Student: The target is the gamma subunit of sarcosine oxidase from Novosphingobium. Its site combines helices and loops, with hydrophobic side chains flanked by acidic ones.

The target sequence is: MTEFFVSPAKALFALDLWDAADIVPRDIVLPGPGRALLGAGGAVLRVGPRRWWLDGAGLIADEALAGRGGLTEIGGGWARVRLVGDWRDLVMQSGLFDAEAPAFDPGAVAVTPLCHAPCVLHVRAQTWCEVFVAASHLAHCLAHWRELGWQQGVGT

The starting 90-residue minibinder is: MPPPTREELRDVLERGIAAMEEVVADAPPRLRRDARILLKLFRRLRRKGTYQAAQLRHQAEYLRAIAKEHPTPELRSALAAVEALLRRRR

How are the candidates judged?

Tutor: Each is compared with the incumbent, the best design so far. Every structure and every effect on binding here is a computed prediction, not a measurement.

Student: What does Y62L, in the binder's third helix, do?

Tutor: It ranks about level with the start and is not kept. Tyrosine lies against the target's Gly95 and Leu96, while leucine reaches only Leu96, so the Gly95 contact seems dispensable.

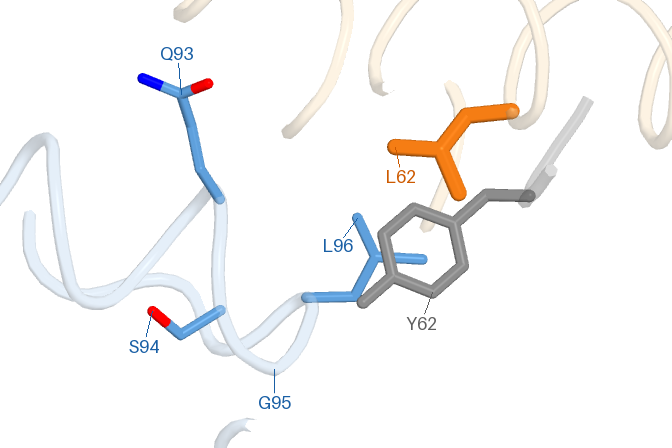
Y62L beside target Gly95 and Leu96, with the old side chain gray, the new one orange and target residues blue. The close-ups each come from a single predicted structure, whose polar contacts are dashed; the text follows the consensus of the predictions, so the two can differ.

Student: And I37M, in the second helix?

Tutor: Predicted binding is essentially unchanged, so isoleucine stays. Methionine keeps the contacts with target Leu96, Phe97 and Asp98 and adds Met92, but the extra reach brings no clear benefit.

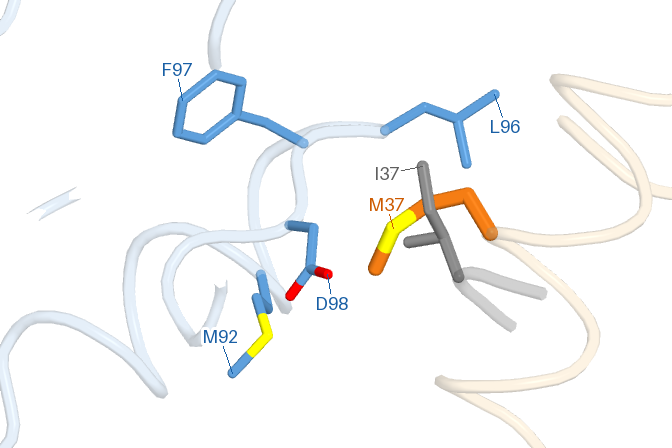
I37M with target Met92, Leu96, Phe97 and Asp98.

Student: What about Q52G, in the loop between those helices?

Tutor: The ranking hardly moves, and the start remains the incumbent. Glutamine rests on target Leu148 and hydrogen bonds to the backbone of Gly149. Glycine gives up both at little apparent cost.

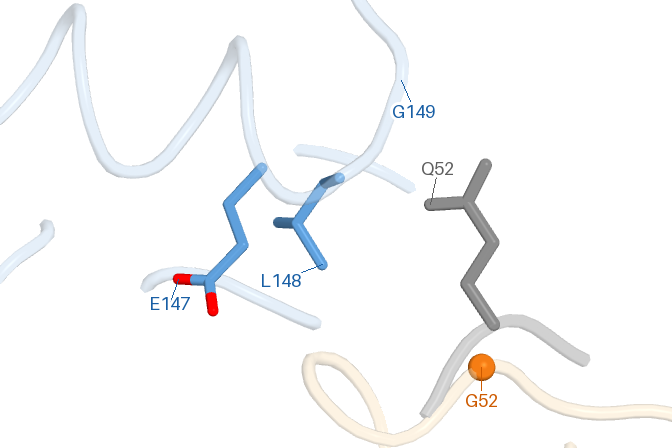
Q52G near target Glu147, Leu148 and Gly149.

Student: How does H58F, in the third helix, fare?

Tutor: It is predicted to bind more tightly and becomes the incumbent. Histidine touches and hydrogen bonds to target His144, whereas phenylalanine settles against Ser94, Cys115 and His116. This spot may favor a larger, nonpolar ring over that hydrogen bond.

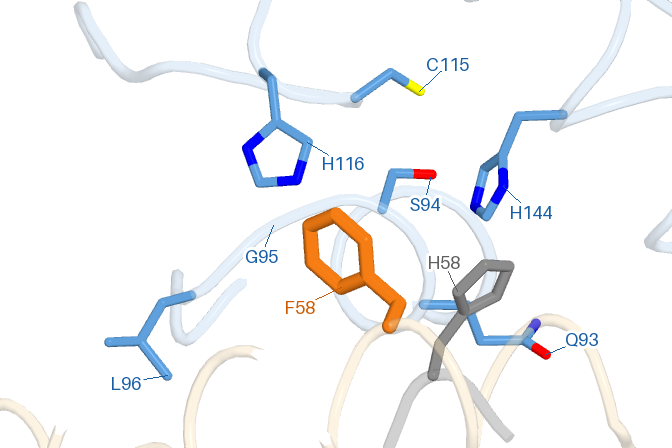
H58F among target Ser94, Cys115, His116 and His144.

Student: What happens with L41A+E61R, which spans both helices?

Tutor: That candidate ranks lower and is dropped. Binder Leu41 sits against target Met92, which alanine scarcely reaches. Arginine at 61 keeps glutamate's hydrogen bond to target His116 and adds packing there. Lost hydrophobic bulk at 41 is a plausible cause, but the mutations are not separated.

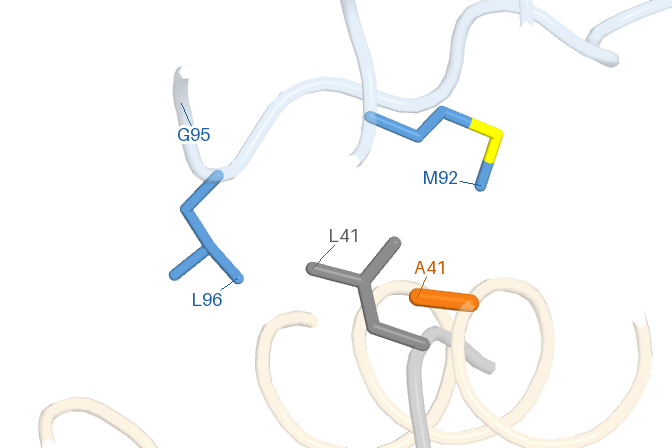
L41A beside target Met92, Gly95 and Leu96.

Student: And K40L+R44Y, both in the second helix?

Tutor: The pair is predicted to destabilize the complex severely and is discarded. In the incumbent, Lys40 forms salt bridges with target Asp98 and Glu100, and Arg44 with Asp89 and Glu100. The candidate cannot be placed reliably, so its contacts are unknown. Removing two positive charges from an acidic patch probably explains the fall.

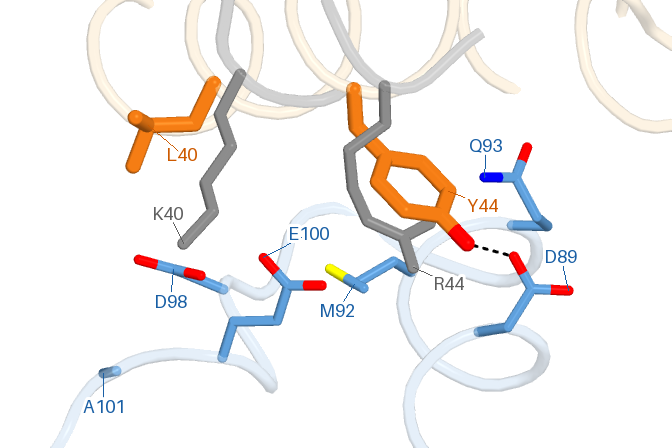
K40L+R44Y with target Asp89, Met92, Asp98 and Glu100.

Student: What about D34L, earlier in that helix?

Tutor: It is predicted to bind more weakly, so aspartate stays. Both side chains touch target Leu96, which might seem to suit leucine. The contacts do not explain the loss.

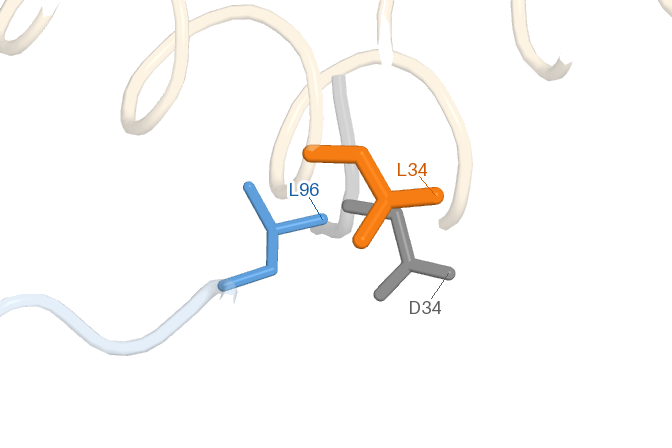
D34L next to target Leu96.

Student: What does G16Y do in the first helix?

Tutor: It ranks higher and is carried forward. Neither residue holds a steady contact with the target, so the effect is presumably indirect, perhaps because tyrosine supports a helix better than flexible glycine. Contacts elsewhere shift both ways: binder Leu41 gains target Gln93, for example, while binder Ala54 loses target Leu148.

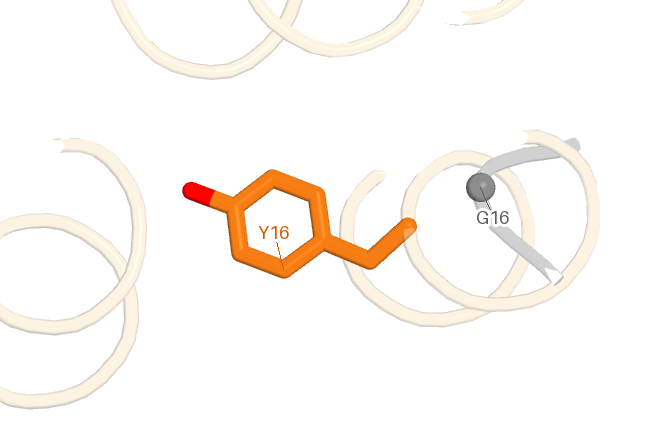
G16Y, with no target residue near enough to draw.

Student: And T50V, in the loop before the third helix?

Tutor: This mutation is predicted to stabilize the complex and joins the incumbent. Valine swaps threonine's hydroxyl for a methyl, but neither consistently touches the target at this stage. Binder Glu61 gains packing against target His116, though the contacts offer no direct explanation.

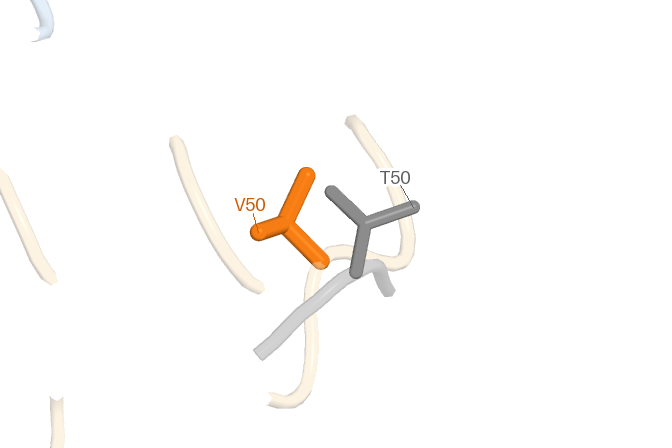
T50V, with no target residue close enough to show.

Student: How about I37K+L41I, a turn apart in the second helix?

Tutor: The candidate is predicted to bind better, and both mutations are kept. Lysine gives up Ile37's packing on target Leu96, Phe97 and Asp98, only grazing Leu96. Meanwhile, binder position 41 goes from touching target Met92 and Gln93 to covering Met92, Leu96 and Phe97. Isoleucine may fit that hydrophobic cluster well, and lysine may suit the acidic surroundings, but neither can be credited alone.

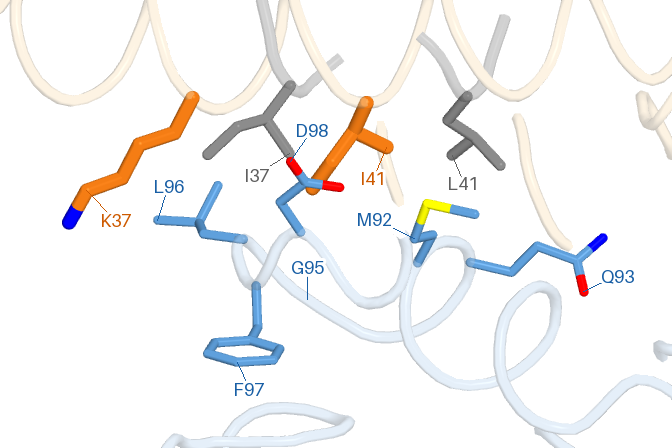
I37K+L41I with target Met92, Leu96, Phe97 and Asp98.

Student: What comes of R44M+K48T, further along that helix?

Tutor: It ranks far lower and is set aside. Binder Arg44 now forms a salt bridge with target Asp98, and binder Lys48 with Asp89 and Glu100. Methionine still lies against target Met92 and Glu100, but threonine makes no lasting contact, and those bridges vanish. Packing apparently cannot replace the charges.

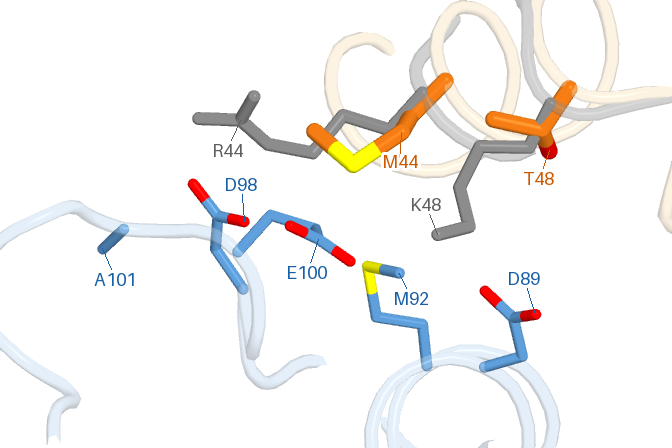
R44M+K48T near target Asp89, Met92, Asp98 and Glu100.

Student: And R44K by itself?

Tutor: It roughly ties with the incumbent, which keeps arginine. Lysine preserves the salt bridge to target Asp98 while losing the packing on Met92 and Glu100. That suggests charge matters more here than arginine's particular shape.

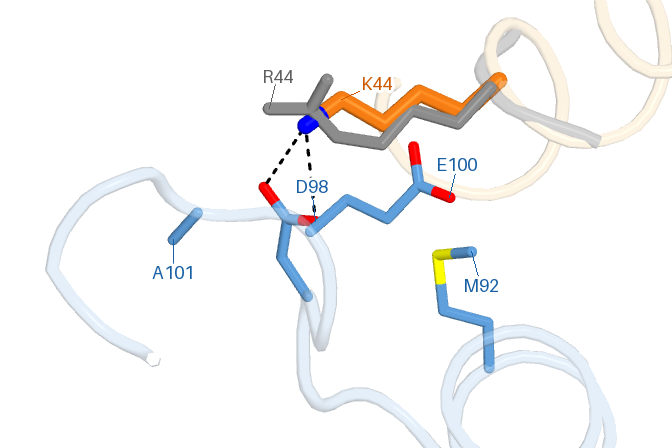
R44K beside target Met92, Asp98 and Glu100.

Student: What about Q52N+A53E, where the loop enters the third helix?

Tutor: Little change in binding is predicted, and neither mutation is adopted. Binder Gln52 now touches target Leu148 and hydrogen bonds to its backbone, while the shorter asparagine only brushes Gln93 and Leu148. Neither alanine nor glutamate at 53 engages the target steadily.

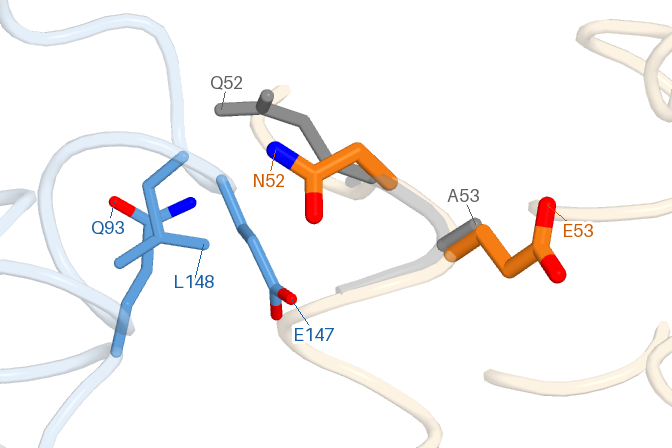
Q52N+A53E near target Gln93, Glu147 and Leu148.

Student: How does K37E+Y62S turn out?

Tutor: It is predicted to bind far worse and is dropped, with no trustworthy placement to show new contacts. Glutamate reverses a charge near the target's acidic patch, and serine removes a ring that rests on target Leu96 and His116. Repulsion, lost packing or both could be responsible.

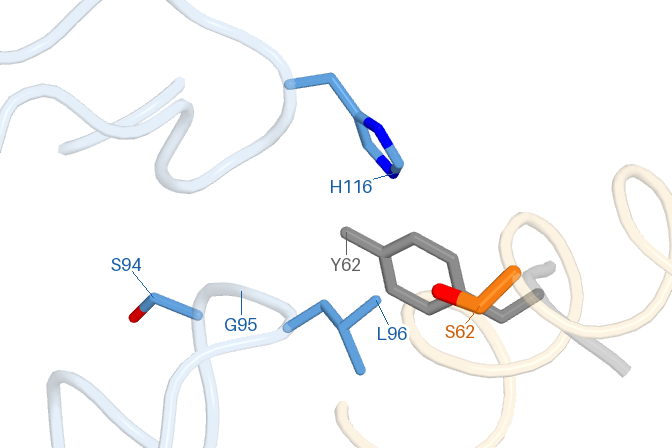
Y62S with target Ser94, Gly95, Leu96 and His116.

Student: And Q52T, back in the loop?

Tutor: It ranks much lower, so glutamine stays. Threonine loses the contacts with target Leu148, but that alone seems insufficient, since glycine in the starting design and asparagine alongside A53E are tolerated. Its branching next to the backbone may strain the loop and shift the binder. Consistent with that, binder Ile41 loses target Leu96 and Phe97.

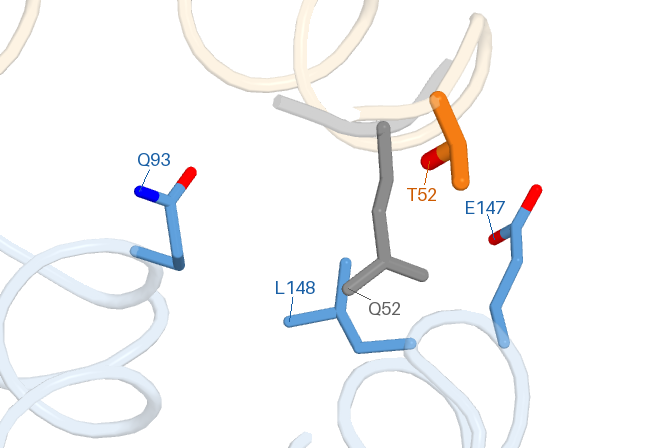
Q52T beside target Gln93, Glu147 and Leu148.

Student: Which design is best overall?

Tutor: The one carrying G16Y+I37K+L41I+T50V+H58F. It ranks far higher than the start, and its interface is predicted with confidence.

Its sequence is: MPPPTREELRDVLERYIAAMEEVVADAPPRLRRDARKLLKIFRRLRRKGVYQAAQLRFQAEYLRAIAKEHPTPELRSALAAVEALLRRRR

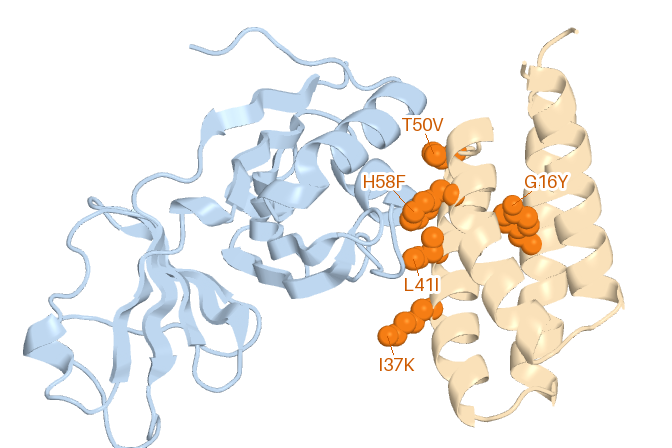
The whole final complex, with the target pale blue, the binder pale orange and side chains that differ from the start as orange spheres.

Student: So what does this target want from a binder?

Tutor: The predictions favor a hydrophobic center. Binder Ile41 covers target Met92, Leu96 and Phe97, and binder Phe58 sets an aromatic ring against Gln93, Ser94, Cys115, His116 and His144. Position 62 appears to want bulk against target Leu96, with leucine matching tyrosine in the starting design.

Beside that center, they favor positive charge: arginine or lysine at 44 for target Asp98, and lysine at 48 for target Asp89 and Glu100. They also prefer binder Tyr16, away from the interface, and Val50, which in the final design touches target Asp89 and Gln93.

They disfavor leucine at 34, threonine at 52, and neutralizing 44 together with 40 or 48. Small side chains at 41 or 62 and an acid at 37 also look risky, although that evidence comes only from paired mutations.